# Mutations in a minibinder against a helix-turn-helix transcriptional regulator

The target was a helix-turn-helix transcriptional regulator from Eubacteriales.

Target sequence, possibly one domain of the protein: MSGDKNCIAENIRAIITKTGVKQKTITERSGFSENDFSNLLNGRKLIRSEYIVPIANALGVTPNDLFAVGDNEKSRQGSGQRV

Starting binder: MSEKEKYKKELKETLEILDKLEKFLDEKIFGEKKVTAETILEKANNDEEFKGEKANYLYVLIQENAGKSKKEIKKNLKKDIKKFKKVIKEFLKR

A model of the two together, with the target as the first chain:
């Protein structure tokens, strides 16, 4: 558990930061309490599959936007490198 | 077109992905001798139909199945996919 990446929580936080959407708006639209939503973002509560649609709806994004391709910084290494 | 209708289109696509995931699990996973959360993810990421964004849904669904038996994983995944679909269908009614 510790040390595993949680790309979804990172993506949610990034969307909130970029858009400026208020947490109250998110909780009203998603049905989560502010405490539960904070715990989802901090990793204290697991983001279950059935939470994806309510959260995406509350953020005004699609489910795919929560899954973002990668959470790594701009990786400069290519795969398939030889020698 | 309203944001609501655009969002419903995305939800229908998610239902299609979940239907395909159930078929993938039944046809390619639960017939195998060794089934762990890790092997399921490996097979999905190597499957031409499932690699990429579809595998992301499986990542969420498999999270609590590390170390569990094949029988337990099958039970959990079927239950959780059903819940996921139920939530989607509820939002589609709105």
């Amino acid at each position: 558990m510790s040390g595993d990446k949680n790309c979804i929580a990172e993506n949610i936080r990034a969307i909130i930061t970029k858009t400026g959407v208020k947490q109250k708006t998110i909780t009203e639209r998603s049905g989560f309490s502010e405490n539960d939503f904070s715990n989802l973002l901090n990793g204290r509560k697991l983001i279950r599959s059935e939470y994806i649609v309510p959260i995406a709806n509350a953020l005004g994004v699609t489910p795919n936007d929560l899954f973002a391709v990668g959470d790594n910084e701009k990786s400069r290494q290519g795969s398939g490198q030889r020698v | 077109m309203s944001e609501k209708e655009k969002y419903k289109k995305e939800l229908k696509e998610t239902l299609e992905i979940l239907d395909k995931l159930e078929k993938f699990l039944d046809e390619k996973i639960f017939g195998e001798k060794k089934v762990t959360a890790e092997t399921i993810l490996e097979k999905a990421n190597n499957d031409e139909e499932f690699k990429g964004e579809k595998a992301n849904y499986l990542y969420v669904l498999i999270q609590e199945n590390a170390g569990k038996s094949k029988k337990e994983i099958k039970k959990n995944l079927k239950k959780d996919i059903k819940k996921f679909k139920k939530v989607i269908k509820e939002f589609l009614k709105r």

All structures and binding changes described here were computed by a structure prediction model, not measured.

Trial 1. E10M performed on a par with the starting design in silico, so that design remained the baseline, the best so far. In the binder's first helix, glutamate had rested against target T62, and methionine reached target P63 as well. The added nonpolar contact brought no clear predicted benefit.

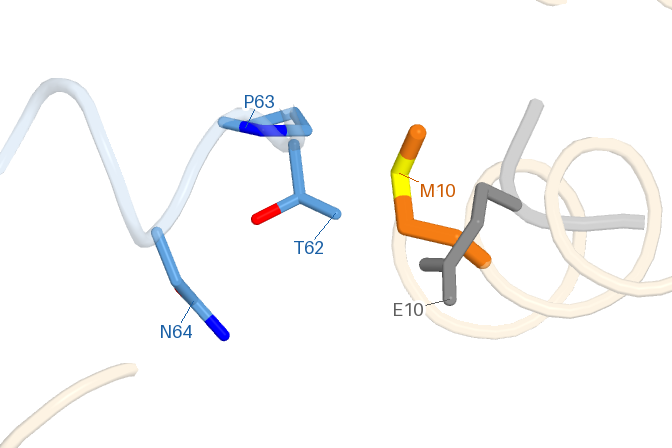
E10M beside target T62, P63 and N64, with the old side chain in gray, the new one in orange and target residues in blue. These views use one predicted model apiece and draw its polar contacts as dashes; a bond that most other predictions lack is treated as absent in the text.

Trial 2. E38K matched the baseline in silico and was not kept. Neither residue at this site in binder helix 2 made lasting contact with the target, which probably explains why reversing the charge mattered little. Elsewhere, binder Y7 picked up a contact with target V61.

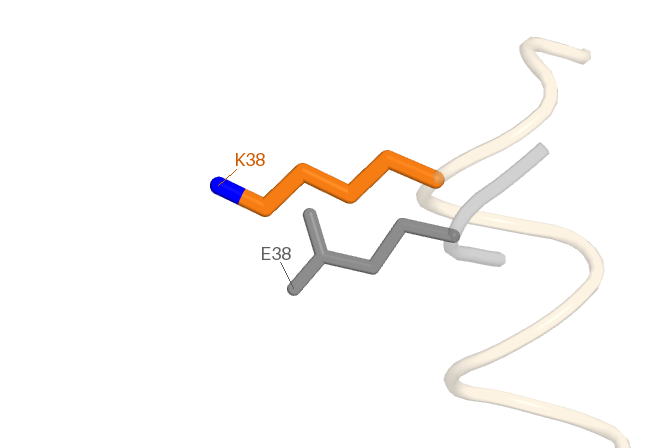
E38K, with no target residue close enough to draw.

Trial 3. Y7F outperformed the baseline in silico and replaced it. In binder helix 1, tyrosine had lain against target N57, whereas phenylalanine also met V53, A56, V61, T62 and P63. Removing the hydroxyl probably let the ring settle into this largely nonpolar patch without the cost of burying a polar group.

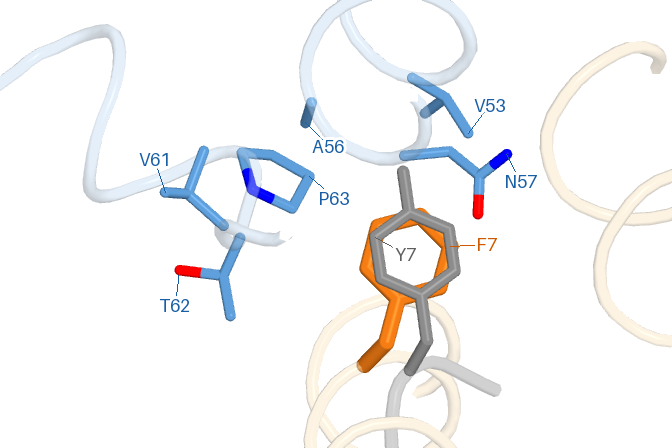
Y7F with target V53, A56, N57, V61, T62 and P63.

Trial 4. The combination E38K+L58F+K79R+K83E underperformed in silico and was discarded. Binder positions 38 and 58 had no stable target contact before or after. In helix 4, E83 still touched target E50 and removed a positive charge near target R48, but binder R79 brought a new one close to that arginine. Repulsion there, or between E83 and the acidic E50, may have contributed, although the mutations' effects could not be separated.

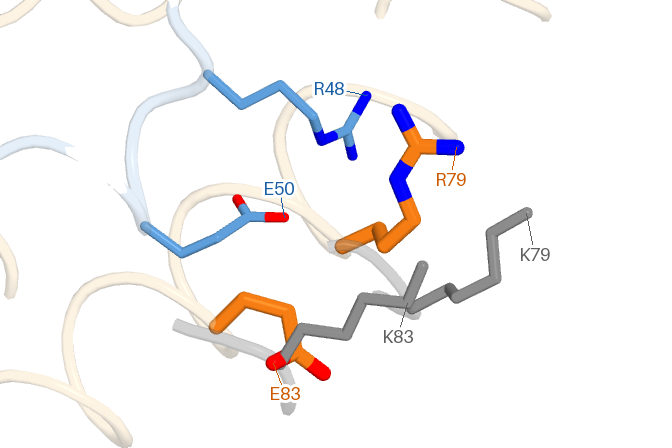
K83E and K79R with target R48 and E50.

Trial 5. With V60I+E64Q+D80H+F84Y, the design underperformed by a wide margin in silico, and the baseline stood. Binder V60 in helix 3 had contacted target I8, S49 and F67, and F84 in helix 4 had contacted target S49 and I52. Binder E64, in a loop, and D80, in helix 4, had formed salt bridges with target R48. The variant could not be placed reliably on the target. Loss of the acidic partners for R48 and crowding by larger side chains were both plausible causes.

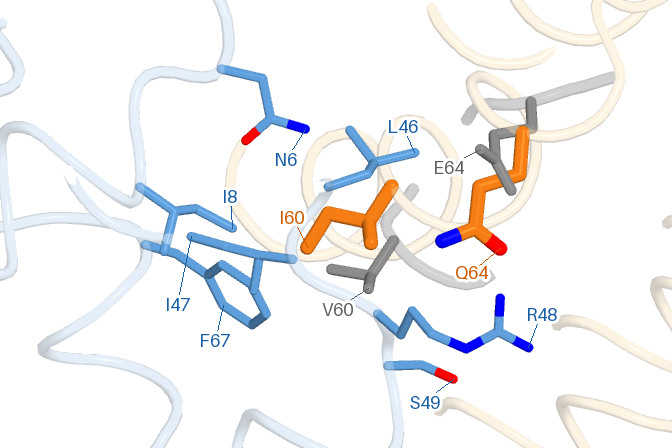
V60I and E64Q with target N6, I8, L46, I47, R48, S49 and F67.

Trial 6. F91E greatly underperformed the baseline in silico and was dropped. Near the end of binder helix 4, phenylalanine had covered target V53, P54 and N57. Glutamate kept the V53 contact and hydrogen-bonded to N57, but both this position and binder V87 lost touch with target P54. The hydrogen bond apparently could not make up for replacing a broad ring with a charge on a mostly nonpolar surface.

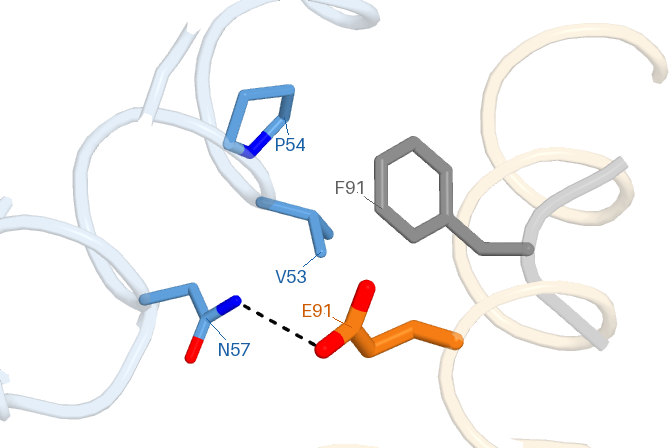
F91E with target V53, P54 and N57.

Trial 7. V87F underperformed severely in silico, leaving the baseline unchanged. The valine, in binder helix 4, had fitted against target E50, V53 and P54. No dependable binding arrangement was predicted with phenylalanine, so its contacts were unknown. The ring may have been too bulky for a space that suited valine.

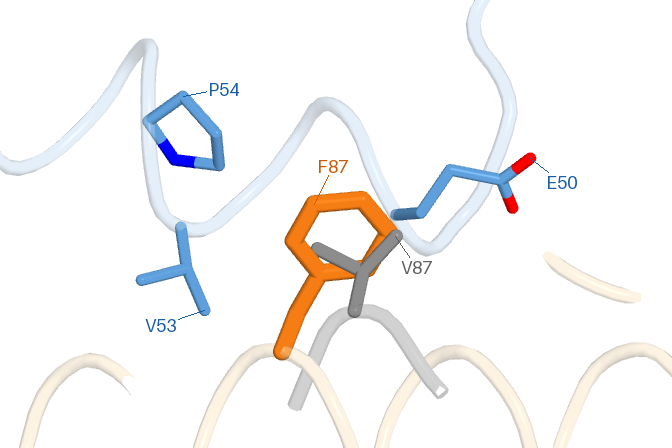
V87F with target E50, V53 and P54.

Trial 8. T14I outperformed the baseline in silico and was carried forward with Y7F. Threonine in binder helix 1 had made no consistent target contact, while isoleucine reached target P63. The larger aliphatic side chain probably extended the hydrophobic cover of that proline. Binder V60 also gained contact with target R48, and binder E53 lost a hydrogen bond to target N64.

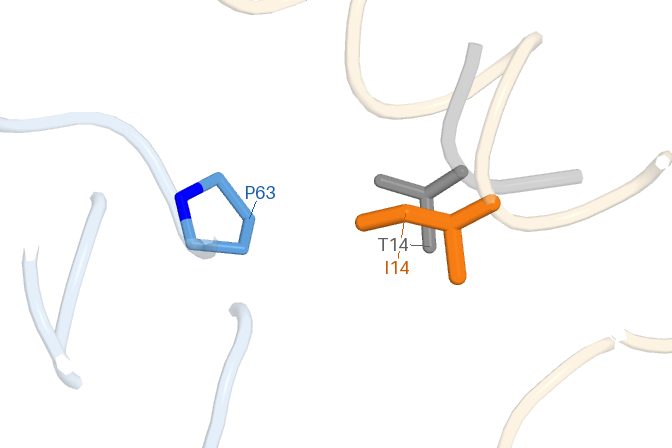
T14I with target P63.

Trial 9. L58S made no appreciable difference in silico and was not adopted. Neither side chain at this position in binder helix 3 steadily engaged the target. Binder Y57 gained contacts with target I52, P63 and the N64 backbone, while binder L11, V60 and Q63 lost contacts with target P63, R48 and L46, respectively. These shifts may have offset one another.

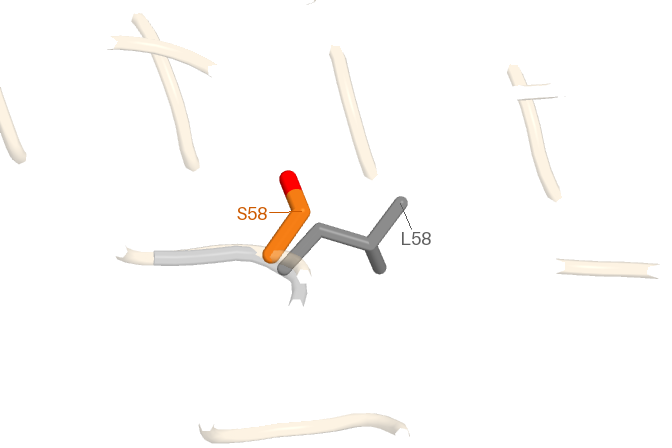
L58S, with no target residue within drawing range.

Trial 10. L61I came out level with the baseline in silico, and leucine was retained. In binder helix 3, leucine had sat against target S49, which isoleucine only grazed. Binder Y57 gained a hydrogen bond to the target N64 backbone, and binder V60 lost contact with target R48. The site seemed to tolerate a differently branched side chain of the same size.

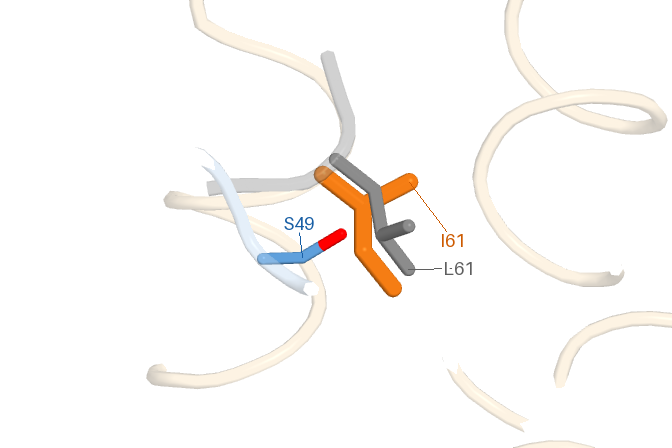
L61I with target S49.

Trial 11. I14L neither outperformed nor underperformed in silico, so I14 stayed. Both isomers contacted target P63, suggesting that nonpolar bulk mattered more here than exact shape. Binder Y57 added contacts with target I52, P63 and the N64 backbone, while binder E10 lost its contact with P63.

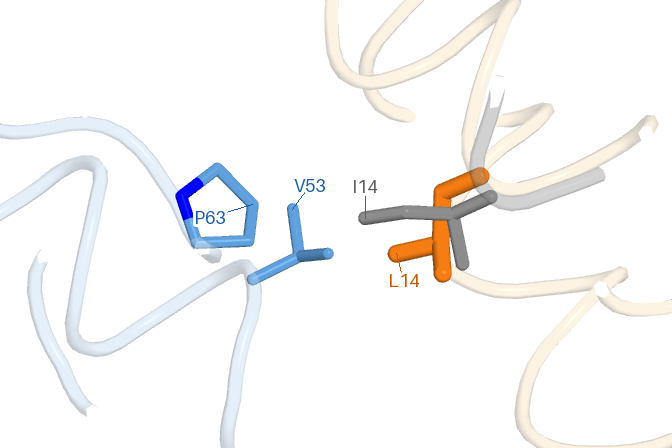
I14L with target V53 and P63.

Trial 12. E10T+K43R+F50L+F91Y outperformed the baseline in silico, and all four mutations were kept. Binder E10 had by then been hydrogen-bonding to target T62 and N64; threonine gave up those bonds but stayed against T62 and P63. Binder Y57 gained contact with target P63 and a hydrogen bond to the N64 backbone, although similar gains had brought no advantage in trials 9 and 11. Binder Y91 preserved the ring's contacts with target V53, P54 and N57. Binder positions 43, in helix 2, and 50, in a loop, remained without regular target partners. The contacts did not clearly explain the improvement, and no single mutation could be credited.

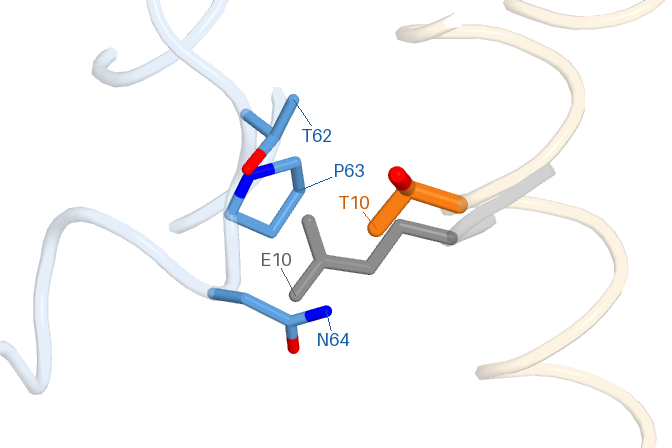
E10T with target T62, P63 and N64.

Trial 13. K68L tied approximately with the new baseline in silico and was set aside. Neither lysine nor leucine in this binder loop held a target contact, so the added hydrophobic surface presumably had nothing to engage.

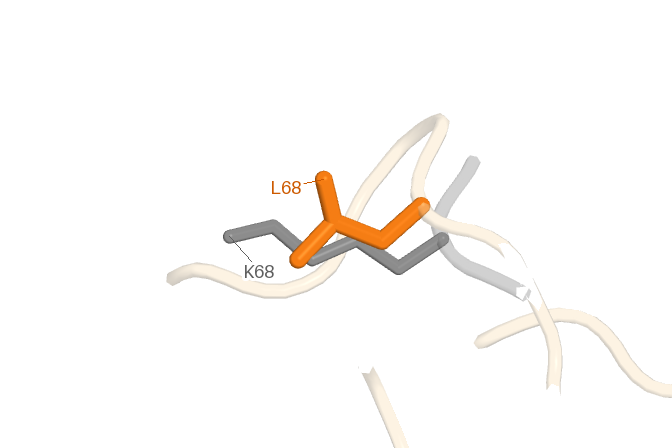
K68L, with no target residue near enough to show.

Trial 14. L61Y markedly underperformed in silico and was rejected. Leucine had contacted target S49; tyrosine also reached target R48 and hydrogen-bonded to the I47 backbone. However, binder N56 lost contact with target F67, and binder Y57 lost target P63 and its bond to the N64 backbone. Given that isoleucine had been tolerated, the larger ring may have displaced helix 3, gaining local contacts at its neighbors' expense.

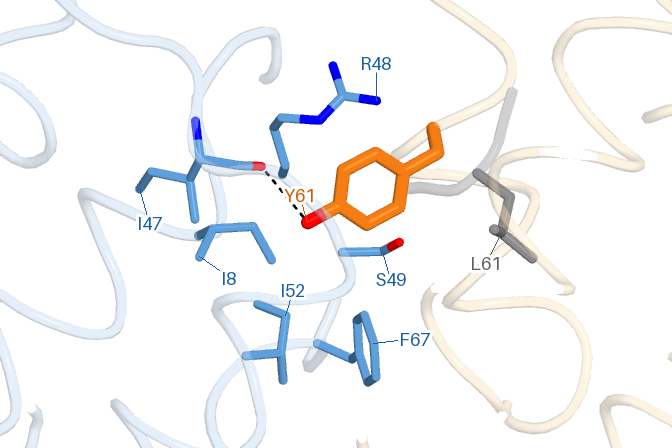
L61Y, with the old binder overlaid on the new pose, beside target I8, I47, R48, S49, I52 and F67.

Trial 15. The Y57T variant underperformed the baseline in silico and was not retained. From binder helix 3, tyrosine had lain against target P63 and F67 and hydrogen-bonded to N64, including its backbone. Threonine merely brushed F67 and was probably too short to span the site. A new contact between binder V60 and target I8 did not compensate.

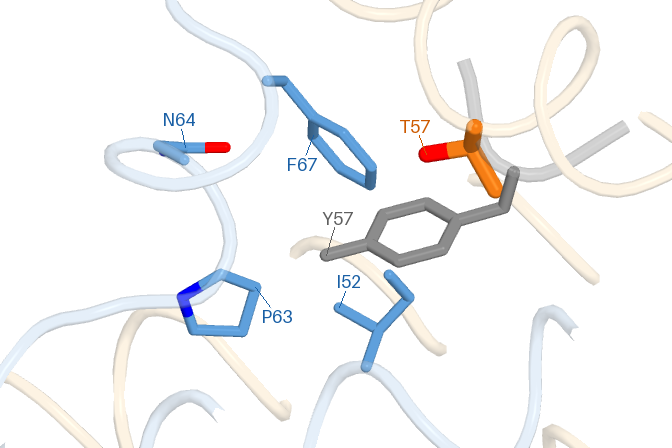
Y57T with target I52, P63, N64 and F67.

Trial 16. F7M+Y57H+K83E+R94E underperformed heavily in silico, and the baseline was kept. Binder M7 lacked the phenylalanine's contacts with target V53 and T62, while binder H57 kept target F67 but lost P63 and the hydrogen bonds to N64. Binder E83 traded a like-charge pairing with target R48 for one with E50. At the binder's C terminus, E94 lost the arginine's faint contact with target N57. Thinner packing and repulsion could both have contributed, but their shares were unresolved.

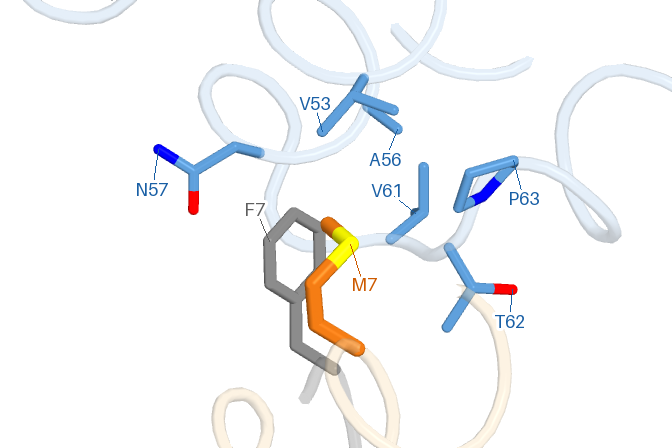
F7M with target V53, A56, N57, V61, T62 and P63.

The best design was that of trial 12, carrying Y7F+E10T+T14I+K43R+F50L+F91Y. It far outperformed the starting binder in silico, and its interface was predicted with confidence.

Final binder: MSEKEKFKKTLKEILEILDKLEKFLDEKIFGEKKVTAETILERANNDEELKGEKANYLYVLIQENAGKSKKEIKKNLKKDIKKFKKVIKEYLKR

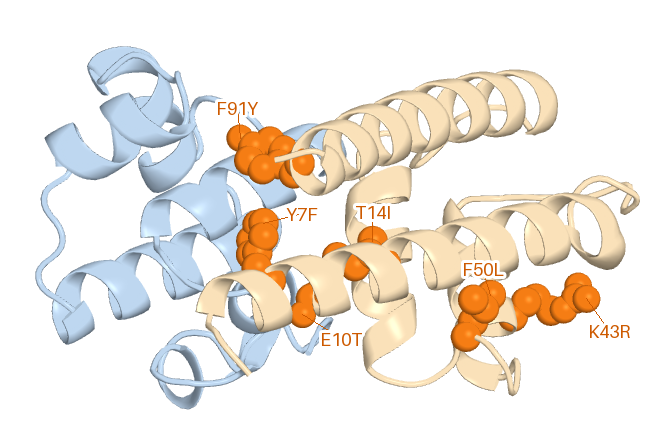
The final complex, with the target in pale blue, the binder in pale orange and side chains that differ from the start as orange spheres.

Overall, the predictions favored nonpolar cover of the target surface around V53, P54, A56 and P63. In binder helix 1, this meant phenylalanine over tyrosine at position 7 and isoleucine or leucine at 14, alongside L11. In helix 4, it meant a compact valine at 87 and an aromatic ring at 91. Threonine at binder position 10 was compatible with this surface, but its own contribution was not isolated.

In binder helix 3, the predictions favored tyrosine at 57, whose ring and hydroxyl could span target P63, N64 and F67, and a medium-sized aliphatic residue at 61, against target S49. The best design also kept acidic E64 and D80 paired with target R48, nonpolar V60 and F84 against target S49, and Q63 bonded to the target I47 backbone, although none of these was tested alone.

The predictions disfavored large rings at binder positions 61 and 87, glutamate at 91 and a short side chain at 57. Combinations that removed the acids near target R48, or placed glutamate beside target E50, also fared poorly. Single mutations away from the interface changed little, and new hydrogen bonds did not improve predicted binding when established nonpolar packing was sacrificed for them.